# Fitting a minibinder to a purine NTP pyrophosphatase

How does a small protein hold on to an exposed strand, the greasy side of a helix and a scattering of charges all at once? Backbone groups need hydrogen-bond partners, hydrocarbon needs cover, and a charge that loses its water needs compensation. That was the problem posed by this site on a non-canonical purine NTP pyrophosphatase from Actinomycetes.

The target sequence: MSRTIRVATGNAAKMEMLGRFLAAADLTPVMADPGDAEDLAPVGYESAVLAKLAGVVAGDPGDHSPVVAHDCGFEFECLGGAPGADTKKWLAEVGPGISGVLTPNTAVRVVHWAALGLGSEIHTFYEIDLRTVPERWAVTHHPGLPLTDRFHGPSDGLQRLMTRVAAKIRTEAEEGP

The starting minibinder, 78 residues long: METELGRLSQEFEGRTFTITRYRDGSDADDDPEAAERSPILRLYDEDGELVDLTENADVWRALFADSDEDDLRRLLAA

Here is the predicted structure of the unmutated complex.
């Protein structure tokens, strides 16, 4: 019987993505919508994941199961490291014009953060993929397609991140209270 | 062994709470860069007793909502 983990997201695509990694680590992921909590602390990635986690915990204060929140952002060399933690807002603003604002063959850092509420503690983690903006953008530039699928280079940062989250849960379960 | 990285205190409903950020020593033994990337946060009441974050979300949210932005940045960057 695998242990339940709440995934602090209201986004079905993110739930599916995170859920696959967590299920592969023998956890049972369940969606837990943080509501408006991610707007409470706009000071960066870590603040964003902590706000999501707090929103889930506040919504069900009697639930003691682990909870994980995730946030991702792009730091483009050609934009001086922008947009960073503001990536979601930035993507909405540039929309279909994104290929016109990025310089091909330049670096992009794909930054993943997680916060894990486990017992009486919060653990935070990050992993970074060092990737490259493509020389030729594929003809289709659809808002619904993952932008990360178009960058070149290693793309296992989220997998590494979720592996560390699962390992922390397993270690705490083995040690017990 | 855990190393304190920073702390932030705030009043909530007439009581003082402290959130403290630590470097996780278990990660440092295997991968020092992983330890730098995986801090732990704990919440303490004014008597120095550990408060369960998963049952005290109101305190947690108030610390994030009511703290000075510069203080919060210093905590999270520490």
């Amino acid at each position: 019987m695998s242990r339940t983990i709440r995934v602090a997201t209201g986004n079905a695509a993110k739930m599916e993505m995170l859920g696959r990694f967590l299920a592969a680590a023998d956890l049972t992921p369940v969606m837990a919508d943080p509501g408006d909590a991610e707007d409470l602390a706009p000071v960066g990635y870590e603040s964003a994941v902590l706000a999501k986690l707090a929103g889930v915990v506040a919504g069900d204060p009697g639930d003691h199961s682990p909870v994980v929140a995730h946030d991702c952002g792009f730091e483009f060399e050609c934009l001086g490291g922008a947009p960073g933690a503001d990536t979601k807002k930035w993507l909405a603003e540039v929309g279909p014009g994104i290929s016109g604002v990025l310089t091909p063959n330049t670096a992009v850092r794909v930054v993943h953060w997680a916060a894990l509420g486990l017992g009486s503690e919060i653990h935070t983690f990050y992993e970074i993929d060092l990737r490259t903006v493509p020389e030729r953008w594929a003809v289709t530039h659809h808002p619904g397609l993952p932008l990360t699928d178009r960058f070149h280079g290693p793309s296992d940062g989220l997998q590494r991140l979720m592996t560390r989250v699962a390992a922390k849960i397993r270690t705490e379960a083995e040690e017990g209270p | 062994m855990e190393t304190e990285l920073g702390r932030l205190s705030q009043e909530f409903e007439g009581r003082t709470f402290t959130i403290t950020r630590y470097r996780d020593g278990s990660d440092a033994d295997d991968d020092p860069e992983a330890a730098e990337r995986s801090p732990i946060l704990r919440l303490y009441d004014e008597d120095g007793e550990l408060v369960d974050l998963t049952e005290n979300a109101d305190v947690w949210r108030a610390l994030f909502a009511d703290s000075d932005e510069d203080d919060l940045r210093r905590l999270l960057a520490a």

All structures and binding effects came from computer modelling, and none was measured. In the starting model, the binder's third strand paired with the target strand running from Ile122 to Tyr126, while its second and third helices lay along target residues Val43 to Ala58. Every edit was made to the binder, and each variant was built from, and compared with, the best design so far.

## Leu41 to Phe and Phe64 to Leu

The first variant combined Leu41 to Phe with Phe64 to Leu, and computed binding went up. On the third strand, Leu41 had rested against target Leu50 and Ile122. The larger ring reached target Glu46 and Thr124 instead, and the backbone bond to Ile122 held. On the second helix, Leu64 kept its predecessor's contact with target Leu50 and added Ala51.

Trading bulk between these positions may have improved the fit, although binder Arg37 lost a backbone bond to target Tyr126. Neither edit could be credited alone, and both were carried forward.

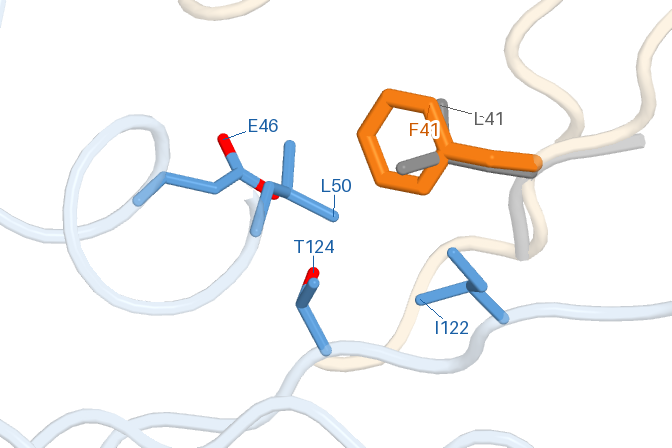
Leu41 to Phe, with the old side chain in gray, the new one in orange and target Glu46, Leu50, Ile122 and Thr124 in blue. Dashes in these pictures mark polar contacts in a single prediction; the text follows the consensus of the predictions, so the two can differ.

## Arg42 to Glu

With Arg42 to Glu, the design was predicted to bind far more weakly. This third-strand arginine had lain against target Glu121 in a salt bridge, and the variant could not be placed reliably on the target. Replacing an attractive pair with two negative charges was the likely cause. Arg42 stayed.

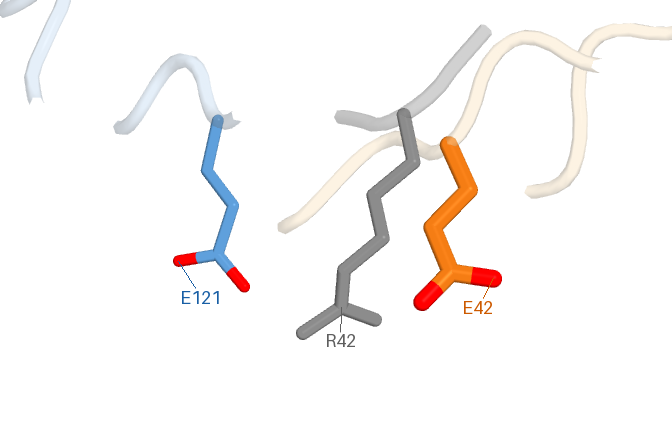
Arg42 to Glu beside target Glu121, with the variant laid onto the earlier design's pose.

## Pro39 to Phe

Pro39 to Phe outperformed the best design so far by a wide margin in silico. This third-strand position kept its backbone bond to target Thr124, and the ring settled against target Trp113 and Tyr126. Nearby, binder Arg37 regained its backbone bond to Tyr126, and binder Ala34 and Ser38 formed hydrogen bonds to target Arg164.

The new packing offered one explanation. The removal of proline offered another, since proline lacks a backbone NH and restricts a strand's shape. The edit was kept.

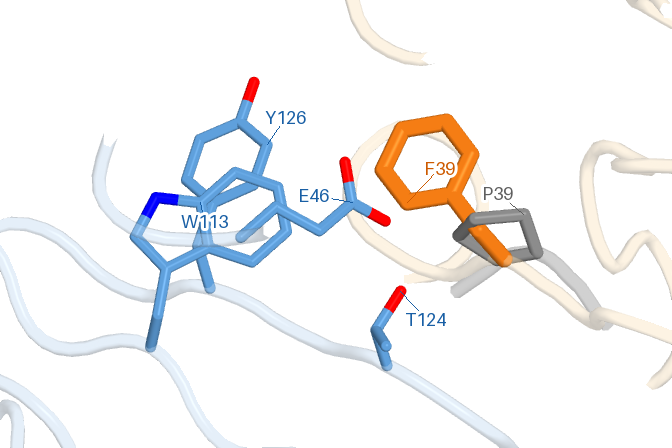
Pro39 to Phe among target Glu46, Trp113, Thr124 and Tyr126.

## Gly6 to Ala

Gly6 to Ala left computed binding about where it was. Neither residue made a steady target contact from this spot on the first strand, so the extra methyl presumably had nothing to engage. It was not adopted.

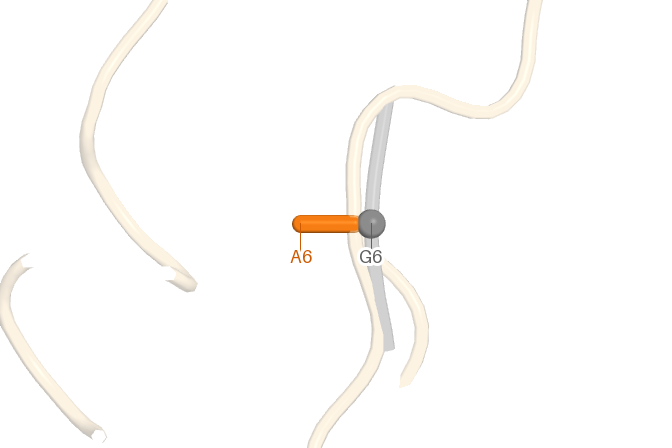
Gly6 to Ala, with no target residue close enough to be drawn.

## Leu50 to Pro

Changing the binder's own Leu50 to Pro was expected neither to help nor to hurt. This loop leucine had only grazed target Ser120, and proline made no lasting contact. Apparently there was little to lose, and leucine remained.

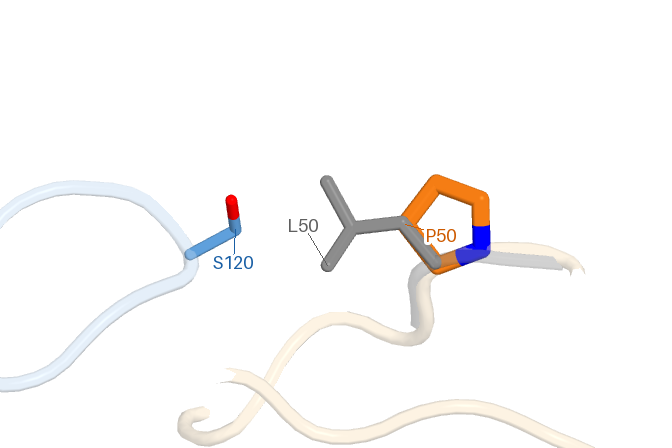
Binder Leu50 to Pro near target Ser120.

## Leu50 to Ile

At the same position, Leu50 to Ile also came out about level by the score. Isoleucine brushed target Ser120 as lightly as leucine had, again suggesting that this side chain contributed little. The edit was set aside.

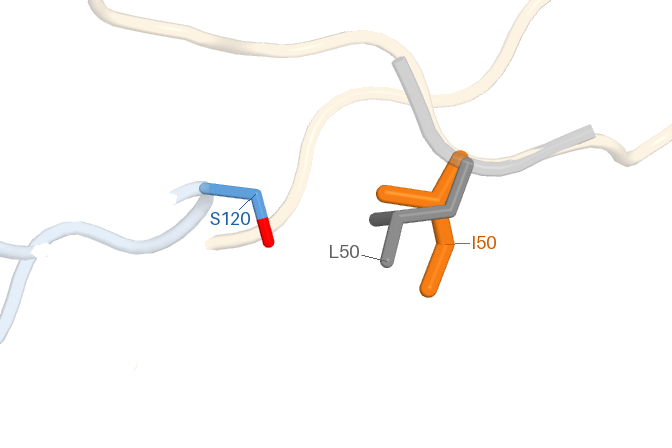
Binder Leu50 to Ile near target Ser120.

## Phe39 to Tyr and Leu64 to Phe

Together, Phe39 to Tyr and Leu64 to Phe made little difference to predicted binding. Tyrosine preserved the contacts with target Trp113, Thr124 and Tyr126, so its hydroxyl seemed to be accommodated. Phe64 touched target Leu50 but gave up Ala51, while binder Leu53 picked up target Gly117. Neither edit was retained.

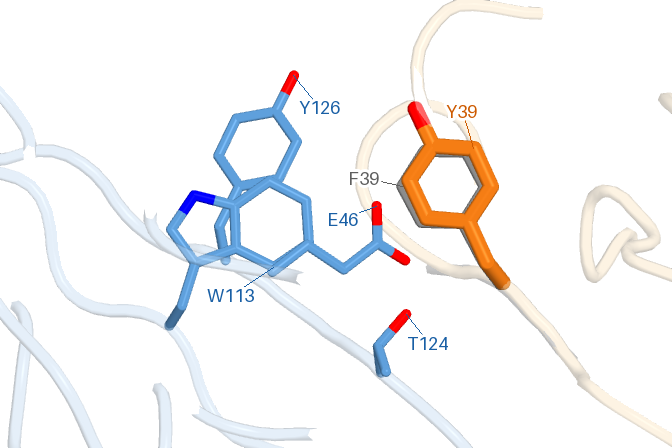
Phe39 to Tyr among target Glu46, Trp113, Thr124 and Tyr126.

## Thr54 to Ala

The Thr54 to Ala variant was predicted to bind more tightly. In the loop before the second helix, threonine had merely skimmed target Val57, Pro61, His64 and Gly119. Alanine nestled against target Gly62 and His64 and made a backbone-to-backbone hydrogen bond with Gly62. Binder Asp52 also gained a hydrogen bond to target Ser120, and binder Leu53 met target Val57 and Gly117.

Removing a branched side chain probably let the loop seat more closely. This became the best design so far.

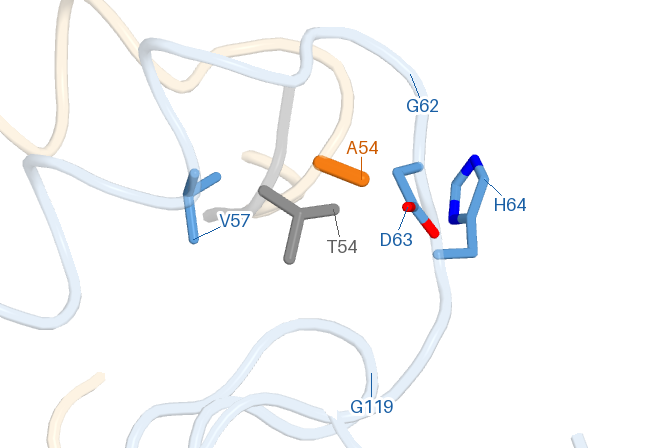
Thr54 to Ala beside target Val57, Gly62, Asp63, His64 and Gly119.

## Asp24 to Gln

Computed binding held steady after Asp24 to Gln. This loop residue exchanged a salt bridge with target Lys168 for a hydrogen bond to the same lysine. A neutral polar partner seemed sufficient, but without a gain the edit was dropped.

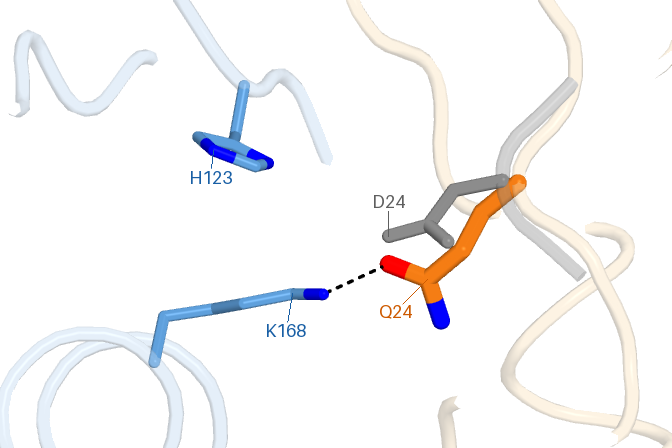
Asp24 to Gln near target His123 and Lys168.

## Ala54 to Pro and Ala62 to Ser

A variant carrying Ala54 to Pro and Ala62 to Ser roughly matched the best design so far in silico. Proline leaned on target Pro61 in place of Gly62 and His64, and binder Glu55 also let go of His64. Ser62, on the second helix, had no steady target contact, just like the alanine before it. New contacts elsewhere, including binder Trp60 against target Leu50, may have offset the losses. Both alanines stayed.

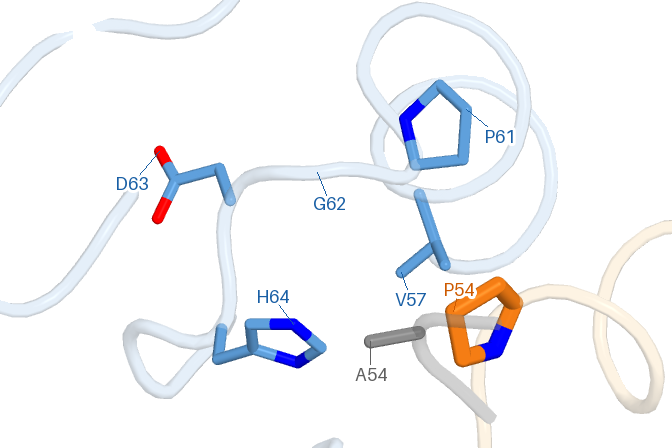
Binder Ala54 to Pro beside target Val57, Pro61, Gly62, Asp63 and His64.

## Ile40 to Val and Phe41 to Leu

Pairing Ile40 to Val with Phe41 to Leu left predicted affinity essentially unchanged. Val40 kept target Glu121 but lost His123. Phe41 had by now been touching target Glu46, Leu50, Ile122 and Thr124, whereas leucine kept only Leu50 and the backbone bond to Ile122. The preserved strand pairing may explain why smaller side chains were tolerated. Neither edit went forward.

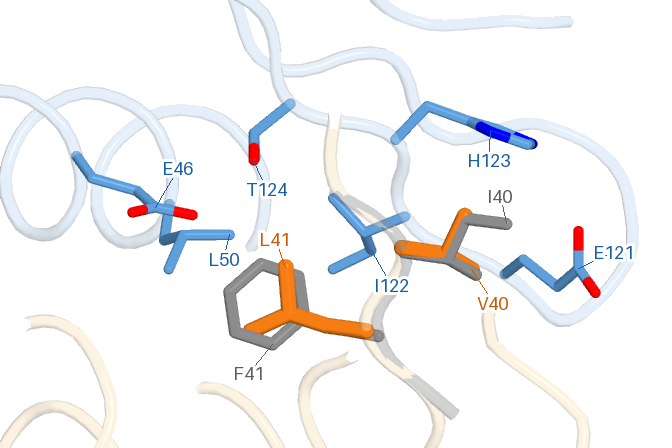
Ile40 to Val and Phe41 to Leu, with target Glu46, Leu50 and Glu121 through Thr124.

## Glu55 to Asp

Glu55 to Asp was neither superior nor inferior by the score. The loop glutamate had lain against target His64 and hydrogen-bonded to it, while the shorter aspartate scarcely reached Gly62 and His64. Binder Asp52 lost its bond to target Ser120, but binder Leu53 gained a backbone bond to target Gly119, perhaps in compensation. Glutamate remained.

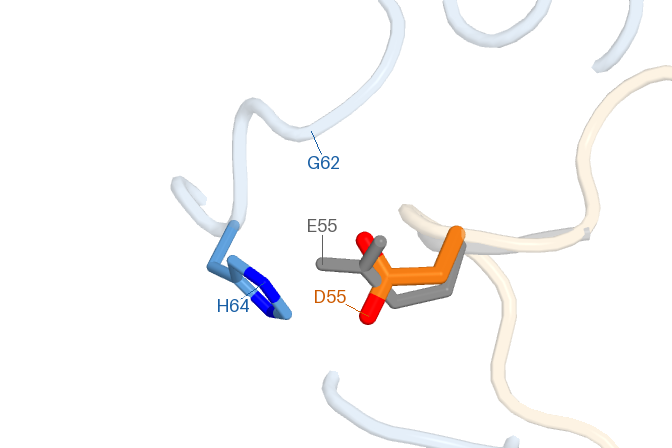
Glu55 to Asp near target Gly62 and His64.

## Leu72 to Asp

Computed binding went down with Leu72 to Asp. On the third helix, leucine had covered target Val43. Aspartate still touched it and even added a hydrogen bond to target Ser47, but binder Glu69 and Arg73 lost their contacts with target Pro42 and Val43, respectively. The new bond probably could not repay the cost of stripping water from a charge beside hydrocarbon. The edit was discarded.

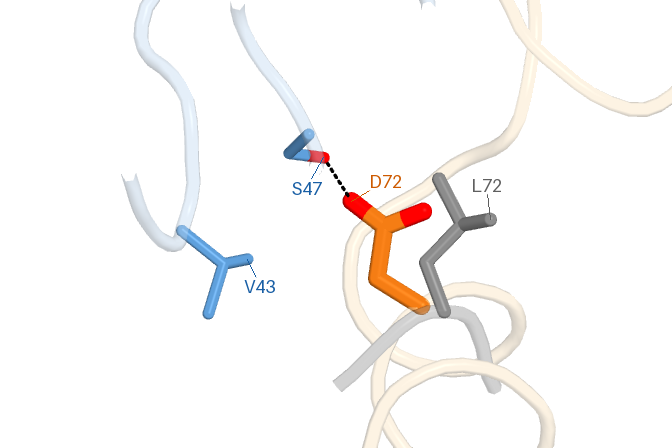
Leu72 to Asp beside target Val43 and Ser47.

## Leu76 to Asn

One helical turn along, Leu76 to Asn underperformed in silico. Leucine had rested on target Glu46 and Ser47, while asparagine found no steady partner. Binder Glu69 also lost target Pro42, and binder Phe41 lost its packing against target Ile122. The leucine's nonpolar bulk likely helped seat this helix, and it stayed.

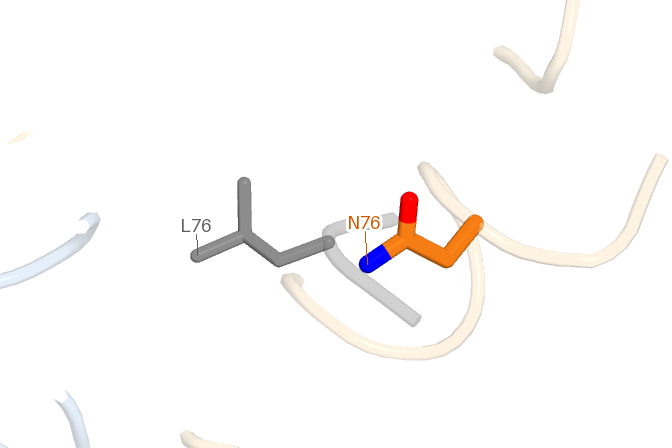
Leu76 to Asn, with the old binder laid onto the new pose and no target residue close enough to be drawn.

## Arg42 to Asn and Leu76 to Glu

The combination of Arg42 to Asn and Leu76 to Glu was far inferior by the score. Asn42 bonded to the backbone of target Ser120, but the salt bridge to Glu121 was gone. Glu76 still touched target Glu46 and Ser47 and bonded to the latter's backbone, yet it put a negative charge close to Glu46. Lost attraction and added repulsion were both plausible causes, and their shares could not be separated. Neither edit was kept.

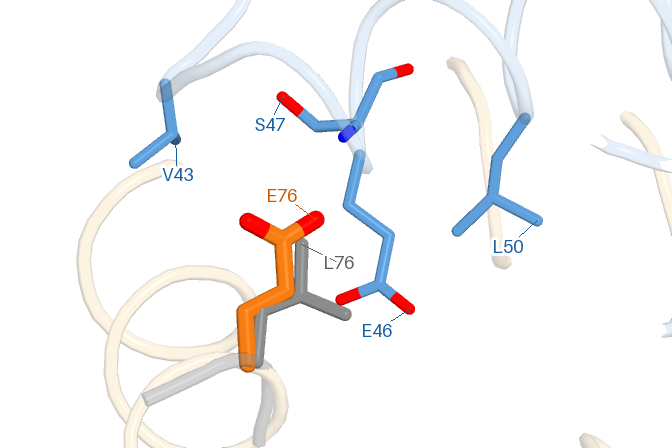
Leu76 to Glu among target Val43, Glu46, Ser47 and Leu50.

## Arg21 to His

After Arg21 to His, the design was predicted to bind about as tightly as before. The second-strand arginine had formed a salt bridge with target Glu46, which histidine hardly reached. Either that bridge mattered little or other changes made up for it, such as a new one between binder Arg61 and target Asp36. Arginine was retained.

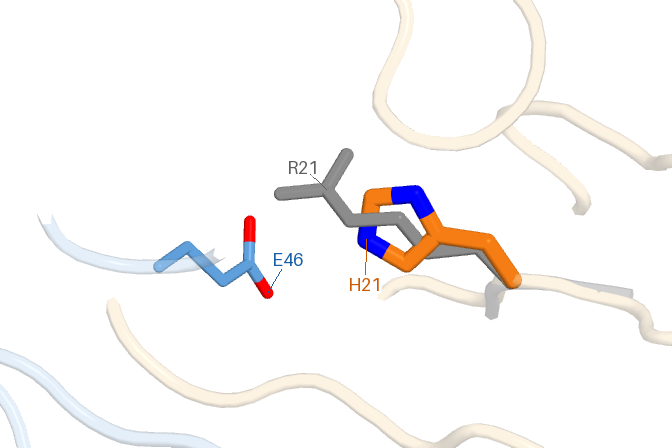
Arg21 to His near target Glu46.

## Ser26 to Thr and Phe39 to Arg

Ser26 to Thr with Phe39 to Arg produced no appreciable change in computed binding. Loop position 26 lost its hydrogen bond to target Lys168. Arg39 kept the backbone bond to target Thr124 but gave up the packing against Trp113 and Tyr126, while binder Ser38 traded target Arg164 for Phe125.

The ring thus seemed dispensable, suggesting that the earlier gain at position 39 owed much to removing proline, though the accompanying edit left some doubt. The variant was not adopted.

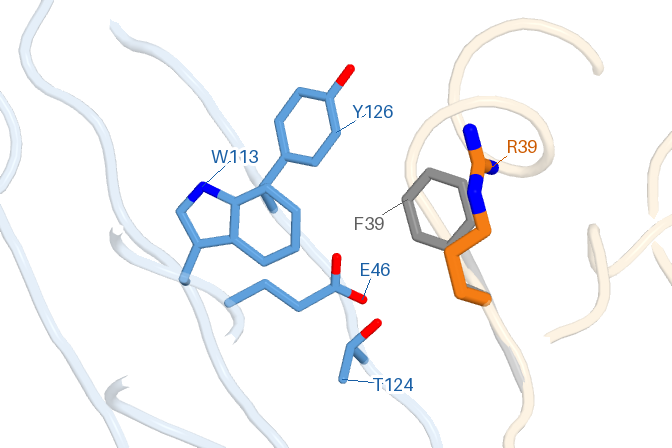
Phe39 to Arg among target Glu46, Trp113, Thr124 and Tyr126.

## Glu55 to Tyr and Glu69 to Asp

Made together, Glu55 to Tyr and Glu69 to Asp were expected to hurt binding severely. The binder shifted on the target, with Tyr55 lying against target Arg150 instead of His64. On the third helix, Asp69 lost the glutamate's contacts with target Pro42 and Val43. Binder Asp52 and Ala54 also lost their bonds to target Ser120 and Gly62. The bulkier loop residue, the shorter helix residue or both could have unseated the binder, and both edits were dropped.

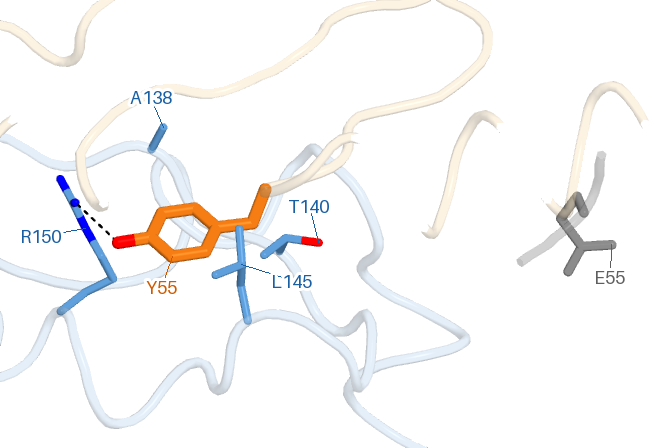
Glu55 to Tyr with target Ala138, Thr140, Leu145 and Arg150, the old binder laid onto the new pose.

## The edits carried forward

The best design overall carried Pro39 to Phe, Leu41 to Phe, Thr54 to Ala and Phe64 to Leu. It was predicted to bind far more tightly than the starting design, and its interface was modelled with confidence.

Its sequence: METELGRLSQEFEGRTFTITRYRDGSDADDDPEAAERSFIFRLYDEDGELVDLAENADVWRALLADSDEDDLRRLLAA

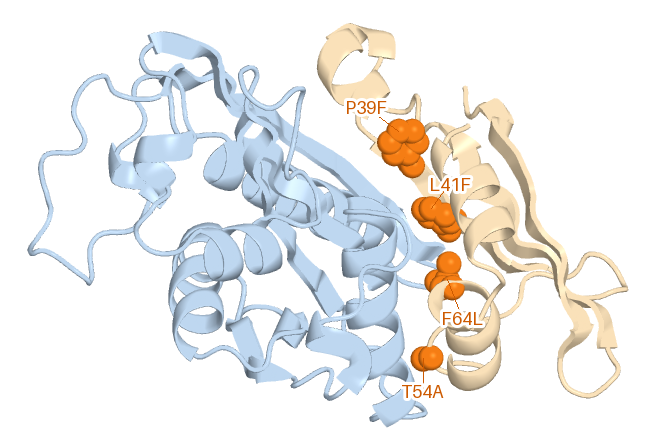
The whole final complex, with the target in pale blue, the binder in pale orange and the side chains that differ from the start as orange spheres.

## What this target wanted from a binder

The predictions favored a binder strand paired with the backbone of target Ile122, Thr124 and Tyr126. On that strand, position 39 did better without proline: phenylalanine served, as did tyrosine and arginine alongside other edits. Position 42 favored a positive arginine facing target Glu121. Binder positions 41 and 64, beside target Leu50, accepted hydrophobic leucine or phenylalanine. Their swap helped as a pair, yet each was later reversed, along with another edit, at no clear cost.

Beyond the strand, the predictions favored alanine over threonine at binder position 54, close to target Gly62 and His64, and nonpolar leucines at 72 and 76 against target Val43, Glu46 and Ser47. Binder positions 6, 21, 24 and 50 tolerated what was tried. The changes to avoid were a negative charge facing target Glu121, a polar or acidic replacement for either of those leucines, and the combination of tyrosine at binder position 55 with aspartate at 69.